Nanobody design against a RelE/ParE family toxin

Target, a type II toxin-antitoxin system RelE/ParE family toxin from Xanthomonadaceae: MTALEFHPEALAEFESAVRHYEQQQTGLGGRFATAVEAAITSVLDAPLTWPILERDVRRRLTRVFPYAILYSVESETILVLAIMHCHQKPGYWLSRAGA

Starting binder, a 119-residue nanobody (VHH): QVQLVESGGGLVQAGGSLRLSCAASGYTVSDNRNGWYRQAPGKERELVAGILGNVDIAYYADSVKGRFTISRDNAKNTVYLQMNSLKPEDTAVYYCAALVAGRDYRLYWGQGTQVTVSS

Here is the predicted structure of the unmutated complex.
Amino acid sequence: MTALEFHPEALAEFESAVRHYEQQQTGLGGRFATAVEAAITSVLDAPLTWPILERDVRRRLTRVFPYAILYSVESETILVLAIMHCHQKPGYWLSRAGA
Amino acid sequence: QVQLVESGGGLVQAGGSLRLSCAASGYTVSDNRNGWYRQAPGKERELVAGILGNVDIAYYADSVKGRFTISRDNAKNTVYLQMNSLKPEDTAVYYCAALVAGRDYRLYWGQGTQVTVSS
């Protein structure tokens, strides 16, 4: 079965974004978390379906929120590299791919 | 070695309640993201509830909000799902899952526990 892993910085981004949205509005952090979970489930279900962003890194957009799941697929393992706000600096996550 | 062992499933009449337990070993529940997922026959696996350990925020699928509650007992290293007002459409295999620290955070799954809600 396909294994799923998170780079520690990707998990930190997820947690930080959940906290950020919850501070803006009660319950919004939970809605964001649910949207991220749906995107990750779709990656688990069909990891090679989603568009390649660059090299071997793929991008799956979340619904409603301006965030994307950046991940790579290697030997039946999915590595989530970033939970990226769409306006962040391109390529800031590249050092995570070599780790 | 990480292990997740679900228990508490069974047959229940509509309107009833069950509490699922997920006994965790090999990691600390309070330090990690834990969740419950379910899969009915012929359907895709779906989130039921999650809890982010670091921020202590619980979140739920729309279909279970107000009826289900995720919680944890850190002293017992156990995650719970309290399921109230059960409906036939809640029938599924329920899985405990956790992101556990190592070199990266790896997602681990339990073996699942069957919940069957009869009319």

The site comprised the target's N-terminal strand around Leu4 to Phe6, a helix carrying Leu11, Phe14, Glu15 and Val18, and a second helix carrying Gly30, Ala33 and Glu37. The nanobody's CDR3 lay along the strand, while CDR2 and nearby framework residues faced the helices. Numbering is sequential along each chain and follows no antibody scheme.

All structures and binding outcomes here were computed, not measured. Each step mutated the incumbent, the best design up to that point.

Step 1. Tyr59→Ile replaced a CDR2 residue that packed against target Gly30, Ala33 and Glu37 and hydrogen-bonded to Glu37. The mutation was predicted to be strongly deleterious, and the starting design remained the incumbent. No reliable pose emerged. Isoleucine is shorter and has no hydroxyl, so the starting arrangement may have depended on the tyrosine's reach to Glu37.

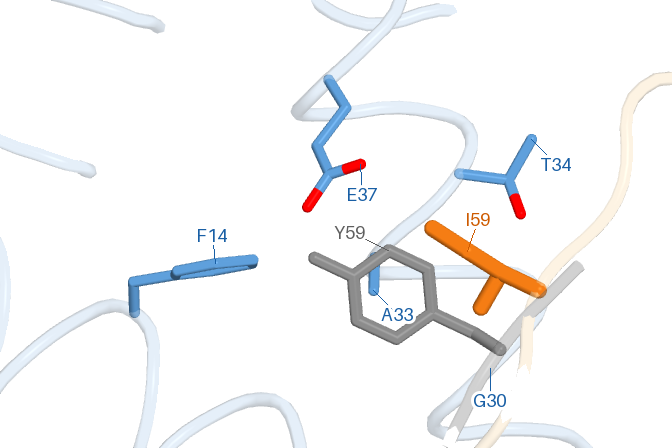
Tyr59→Ile near target Gly30, Ala33 and Glu37, with the old side chain gray, the new one orange and target residues blue. Each close-up shows one of several predicted models, with close polar atoms joined by dashes; the text goes by what most predictions agree on, which may be fewer bonds.

Step 2. Leu99→Trp/Leu107→Tyr changed CDR3, where Leu99 touched target Phe6 and Leu107 met target Leu4 through packing and a backbone hydrogen bond. The modelled interface deteriorated sharply, and both mutations were dropped. Tyr107 kept the leucine's contacts, and Trp99 reached target Phe6, Leu11, Phe14, Glu37 and Ile40, but binder Asp104 moved off target Glu5. The added bulk may have displaced the loop, though neither mutation was isolated.

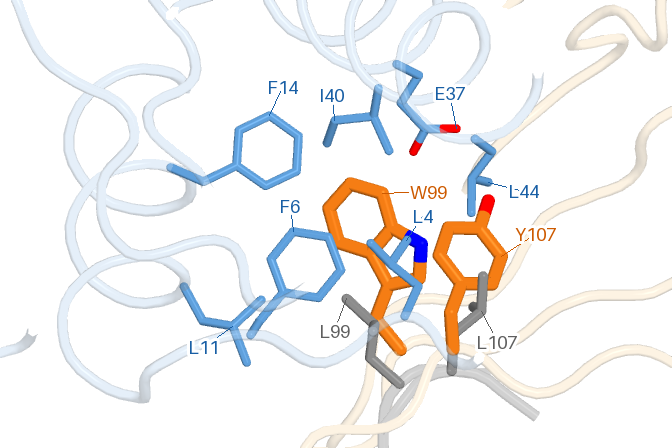
Leu99→Trp/Leu107→Tyr with target Leu4, Phe6, Leu11, Phe14, Glu37 and Ile40.

Step 3. Tyr59→Phe/Tyr105→Lys removed the hydroxyl that bonded to target Glu37, along with a CDR3 ring that lay against target Phe6, Pro8 and Leu11. The pair ranked far worse and was discarded. The nanobody adopted a different pose, with Phe59 against target Phe14, Glu15, Val18 and Ala33, and Lys105 near the like charge of target Arg31. Either mutation could have unseated it.

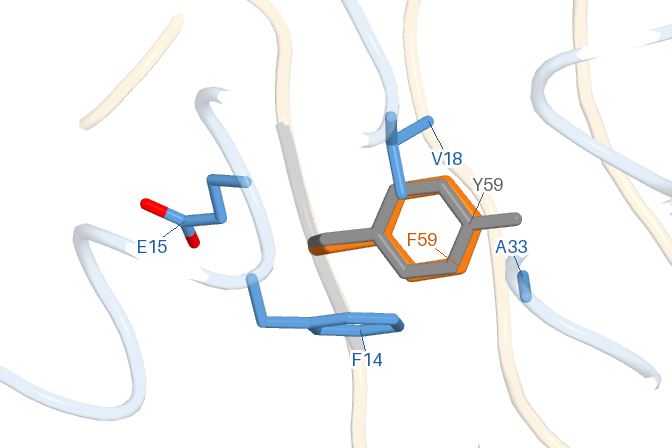
Tyr59→Phe near target Phe14, Glu15, Val18 and Ala33, with the old binder overlaid on the new pose.

Step 4. Tyr105→Leu altered only the CDR3 residue that packed on target Phe6, Pro8 and Leu11 and paired its backbone with Phe6. By the model, this variant was much less likely to bind, so the incumbent stayed. Leucine retained both the backbone bond and the packing partners, leaving the loss unexplained by contacts. A flat ring may simply have fitted that surface more closely.

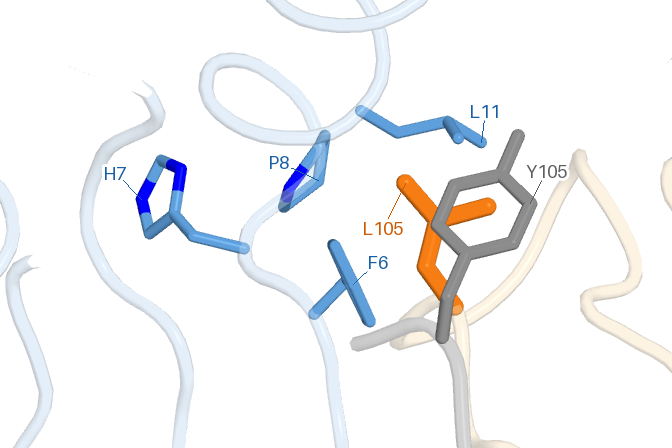
Tyr105→Leu beside target Phe6, His7, Pro8 and Leu11.

Step 5. Tyr105→Asp put an acid in place of the same ring, over target Phe6, Pro8 and Leu11. It ranked far worse and was not kept. The model could not place the binder with confidence. Burying a charge against nonpolar residues is costly, but the leucine result suggested that losing the ring mattered in itself.

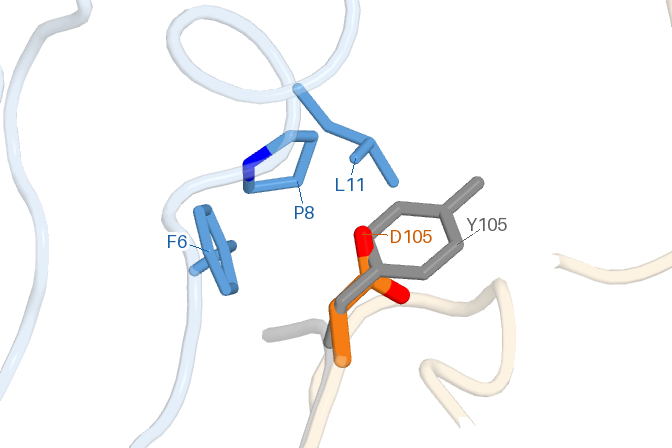
Tyr105→Asp with target Phe6, Pro8 and Leu11.

Step 6. Arg103→Thr/Leu107→Gln replaced a CDR3 arginine that only grazed target Pro8 and the leucine that rested on target Leu4. The combination was predicted to be highly deleterious and was set aside. Thr103 made no lasting contact. Gln107 kept the backbone bond to Leu4 but lost the packing, and binder Asp104 stopped packing on target Glu5. Poorer cover of Leu4 was a plausible cause, although the mutations were not separated.

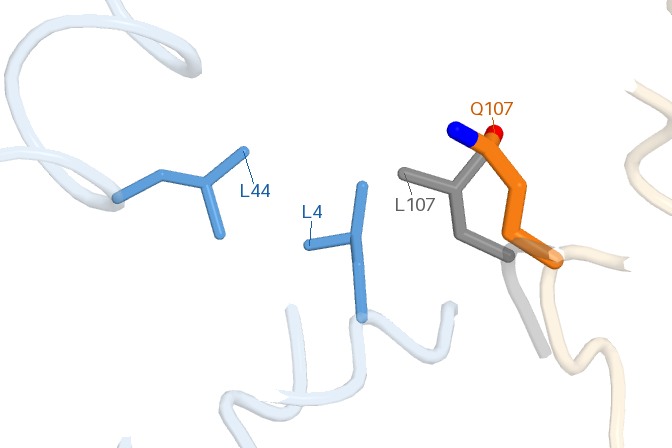
Leu107→Gln near target Leu4 and Leu44.

Step 7. Leu99→Ile exchanged the CDR3 side chain touching target Phe6 for its isomer. The modelled interface deteriorated, and the incumbent was unchanged. Ile99 touched target Leu11 as well as Phe6, while binder Asp104 again lost its packing on target Glu5. Branching next to the backbone may have disturbed the loop enough to outweigh the added contact.

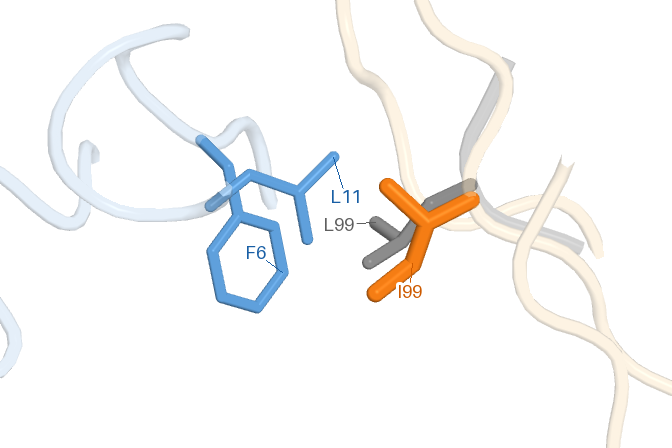
Leu99→Ile against target Phe6 and Leu11.

Step 8. Asn54→Ala/Ala101→Pro changed a CDR2 residue that packed on and hydrogen-bonded to target Glu15, and a CDR3 residue with no steady target contact. The pair was predicted to be beneficial and became the incumbent. Ala54 still touched Glu15, without the hydrogen bond, and Pro101 stayed clear of the target. The contacts did not account for the gain. Proline may have stiffened CDR3, but the credit could belong to either mutation.

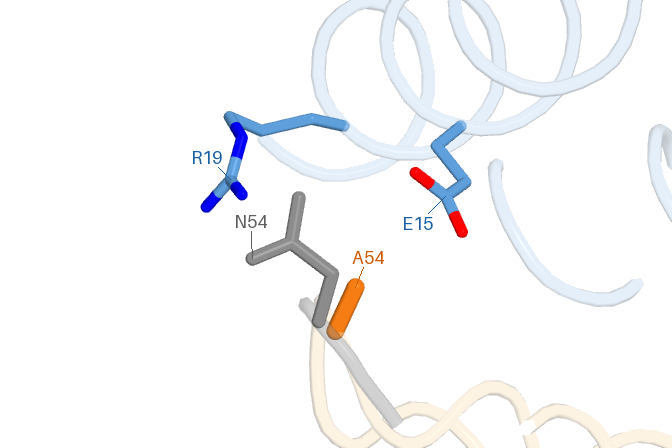
Asn54→Ala near target Glu15 and Arg19.

Step 9. Asp104→Phe replaced a CDR3 acid that packed on target Glu5 and Leu79, close to the negative charge of Glu5. The modelled interface improved, and the mutation was carried forward. Phe104 spread across target Glu5, Phe6, His7, Pro8 and Leu79. The likely benefit was twofold: a repulsion disappeared, and a broad ring covered more of the strand and adjoining turn.

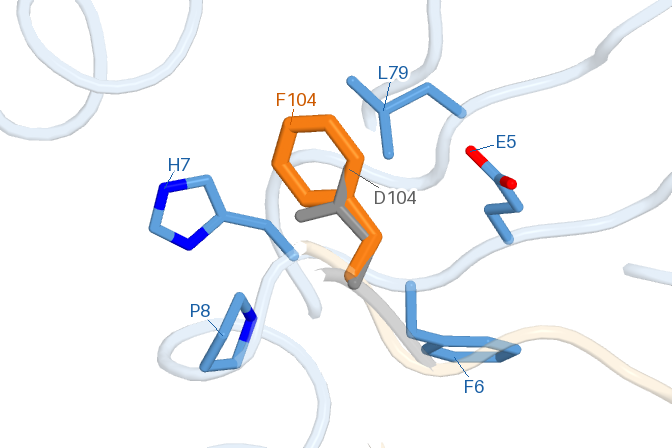
Asp104→Phe with target Glu5, Phe6, His7, Pro8 and Leu79.

Step 10. Leu52→Pro altered the CDR2 residue lying on target Phe14 and Val18. The variant ranked worse, so leucine was retained. Pro52 touched only target Glu15, and binder Phe104 lost contact with target Pro8. Proline was probably too short for the hydrophobic patch on this helix, and it may also have bent CDR2.

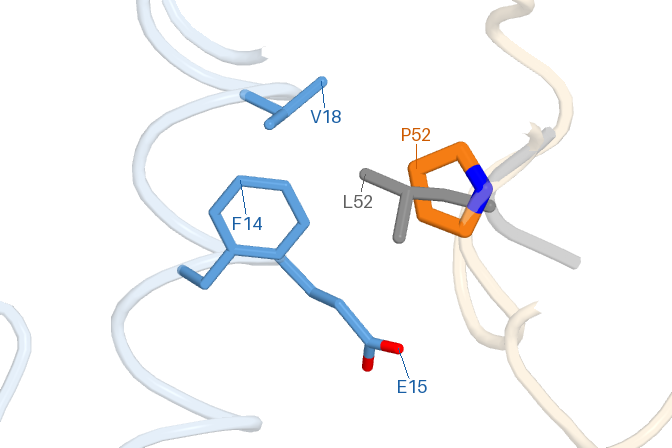
Leu52→Pro beside target Phe14, Glu15 and Val18.

Step 11. Tyr59→Ile was applied to the current incumbent, whose tyrosine still packed on target Gly30, Ala33 and Glu37 and hydrogen-bonded to Glu37. It was predicted to be deleterious and was not adopted. Ile59 merely brushed target Val18, Gly30 and Ala33. Binder Arg33 switched its salt bridge from target Glu37 to Glu15, and binder Ala54 and Val55 came off Glu15. New framework packing on target Ala33 and Glu37 apparently did not compensate.

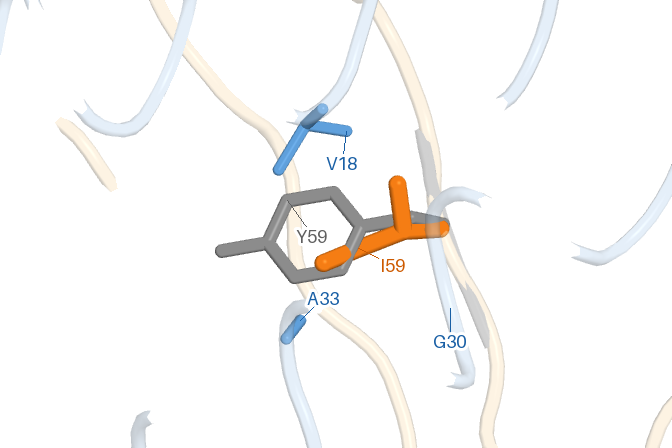
Tyr59→Ile near target Val18, Gly30 and Ala33, with the old binder overlaid on the new pose.

Step 12. Phe104→Gly removed the side chain covering target Glu5 through Pro8 and Leu79. The model rated the result less likely to bind, and Phe104 stayed. Glycine made only faint contact with target Phe6 and Pro8. Since it is also uncharged, the ring's packing seemed to be worth something beyond relief from repulsion, though glycine may also have loosened the loop.

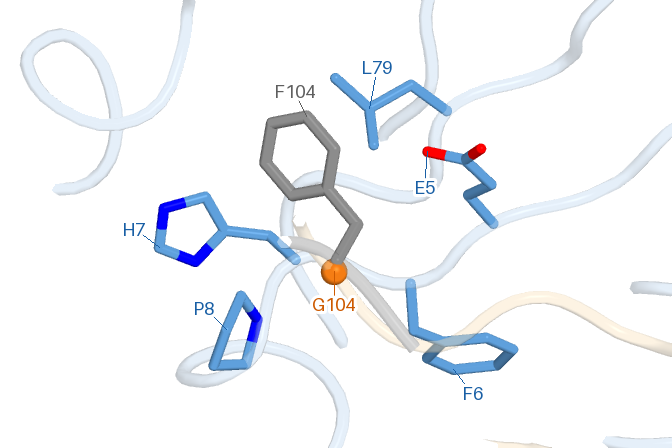
Phe104→Gly with target Glu5, Phe6, His7, Pro8 and Leu79.

Step 13. Gly53→Ser/Phe104→Tyr enlarged a CDR2 residue with no steady target contact and added a hydroxyl to the ring over target Glu5 through Pro8 and Leu79. The change was predicted to be neutral, and the incumbent stood. Ser53 found no partner, Tyr104 kept the ring's contacts except Pro8, and binder Leu47 gained target Thr34. Either aromatic appeared acceptable at 104.

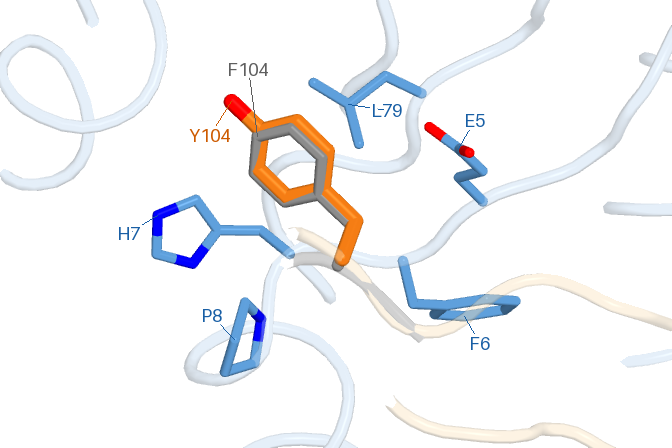
Phe104→Tyr over target Glu5, Phe6, His7, Pro8 and Leu79.

Step 14. Phe104→Asp/Arg106→Tyr exchanged that same ring for the original acid and replaced the CDR3 arginine that formed a salt bridge with target Glu5. The design ranked far worse and was discarded. Asp104 sat near Glu5 without packing, Tyr106 touched target Ala3 and Glu5, and binder Arg45 reached target Met1. Glu5 now faced a like charge and had lost its salt bridge, which probably added to the cost of removing the ring.

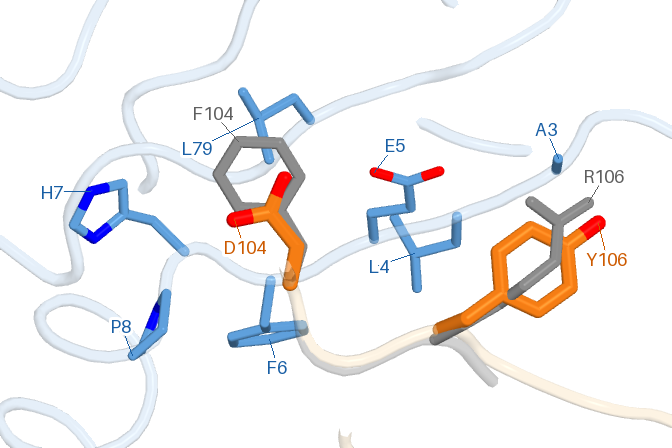
Phe104→Asp/Arg106→Tyr along target Ala3 to Pro8, with Leu79.

Step 15. Leu107→Arg put a long, basic side chain on the CDR3 residue that packed on and backbone-bonded to target Leu4. The variant was more likely to bind, by the model, and became the incumbent. Arg107 kept both interactions and added a salt bridge to target Glu37. The pose shifted: binder Arg33 left Glu37 to pair with target Glu15 and touch Leu11, while binder Leu52 lost target Phe14 and binder Ala54 lost Glu15. Giving each of these glutamates its own arginine was the likely advantage.

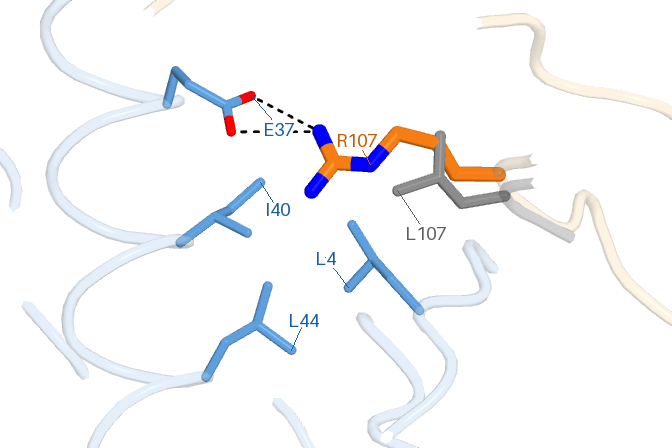
Leu107→Arg with target Leu4, Glu37, Ile40 and Leu44.

Step 16. Tyr59→Ile was made in the shifted pose, where the tyrosine packed on target Phe14, Val18, Gly30 and Ala33 and no longer bonded to Glu37. The modelled interface was about as good as before, and the incumbent kept its tyrosine. Ile59 lightly touched target Val18, Gly29, Gly30 and Ala33, and binder Arg33 lost its packing on target Glu15. With Arg107 engaging Glu37, the tyrosine had probably become less important than in steps 1 and 11.

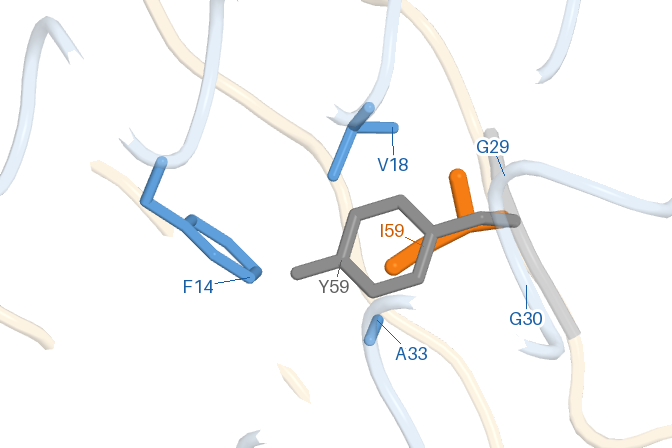
Tyr59→Ile near target Phe14, Val18, Gly29, Gly30 and Ala33.

Step 17. Leu99→Phe enlarged the CDR3 residue that now touched target Phe6 and Leu11. It ranked about level with the incumbent and was not carried forward. Phe99 packed on target Leu4 and Phe6. Binder Arg103 gained a salt bridge to target Glu74, while binder Phe104 lost target Phe6, so gains and losses may have cancelled.

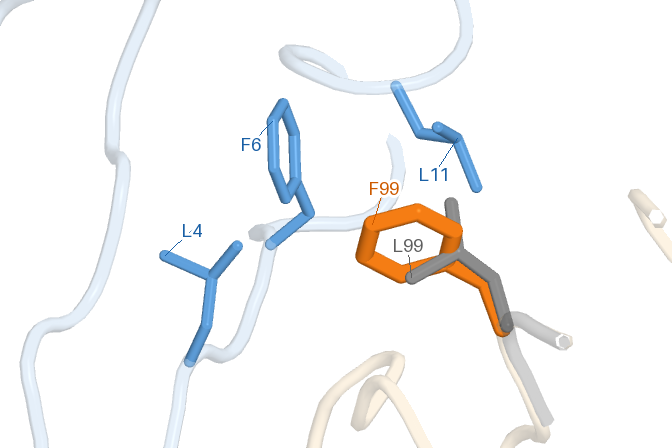
Leu99→Phe against target Leu4, Phe6 and Leu11.

Step 18. Leu52→Val/Arg107→Glu shortened the CDR2 residue on target Glu15 and Val18 and reversed the charge that paired with target Glu37. The pair was predicted to be deleterious and was dropped. Val52 touched target Phe14, and Glu107 kept its hold on target Leu4 but lost the salt bridge. The pose shifted, with binder Arg33 returning from target Glu15 to Glu37. This fitted the explanation in step 15, though Val52 may have contributed.

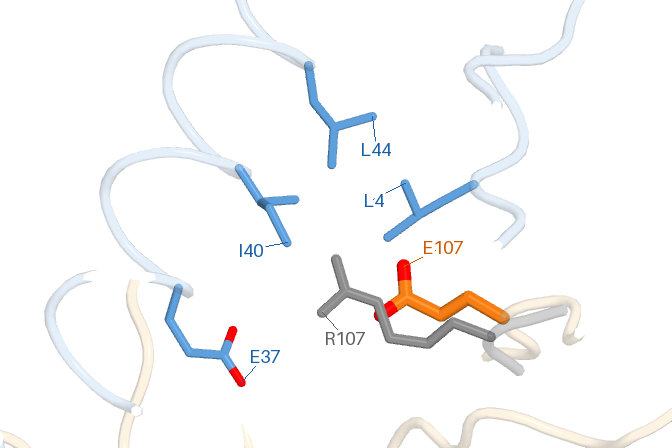
Arg107→Glu with target Leu4, Glu37, Ile40 and Leu44.

The best design overall came from step 15. It carried Asn54→Ala/Ala101→Pro/Asp104→Phe/Leu107→Arg and ranked far better than the start, with a confidently predicted interface.

Final sequence: QVQLVESGGGLVQAGGSLRLSCAASGYTVSDNRNGWYRQAPGKERELVAGILGAVDIAYYADSVKGRFTISRDNAKNTVYLQMNSLKPEDTAVYYCAALVPGRFYRRYWGQGTQVTVSS

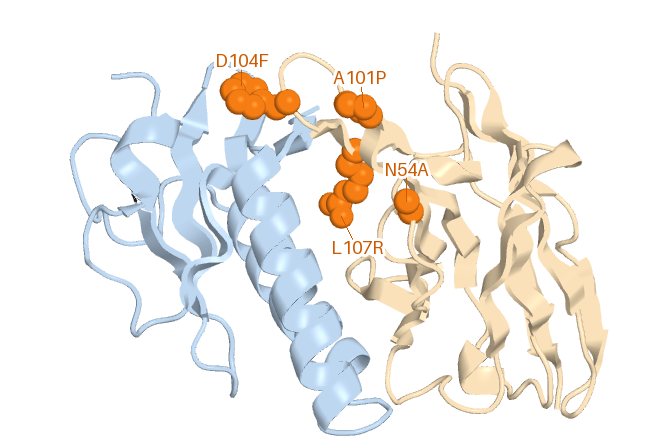
The final complex, with the target pale blue, the binder pale orange and side chains that differ from the start shown as orange spheres.

The predictions favored a binder whose CDR3 paired with the target's N-terminal strand, through backbone bonds from binder position 105 to target Phe6 and from 107 to target Leu4. They favored tyrosine at 105, over target Pro8 and Leu11, and an aromatic ring at 104, across target Glu5 to His7 and Leu79. Leucine or phenylalanine suited position 99, against target Phe6. On the helices, leucine at 52 covered target Val18, and tyrosine at 59 was the safest choice, although it became replaceable once Arg107 was present.

The model also favored positive partners for the target's glutamates: binder Arg106 for Glu5, Arg107 for Glu37 and Arg33 for Glu15. The changes to avoid, by these predictions, were an acid or glycine at 104, loss of the ring at 105, isoleucine at 99 and proline at 52. Tryptophan at 99, valine at 52, tyrosine at 106, and tyrosine, glutamine or glutamate at 107 also appeared in poorer designs, but only alongside other mutations.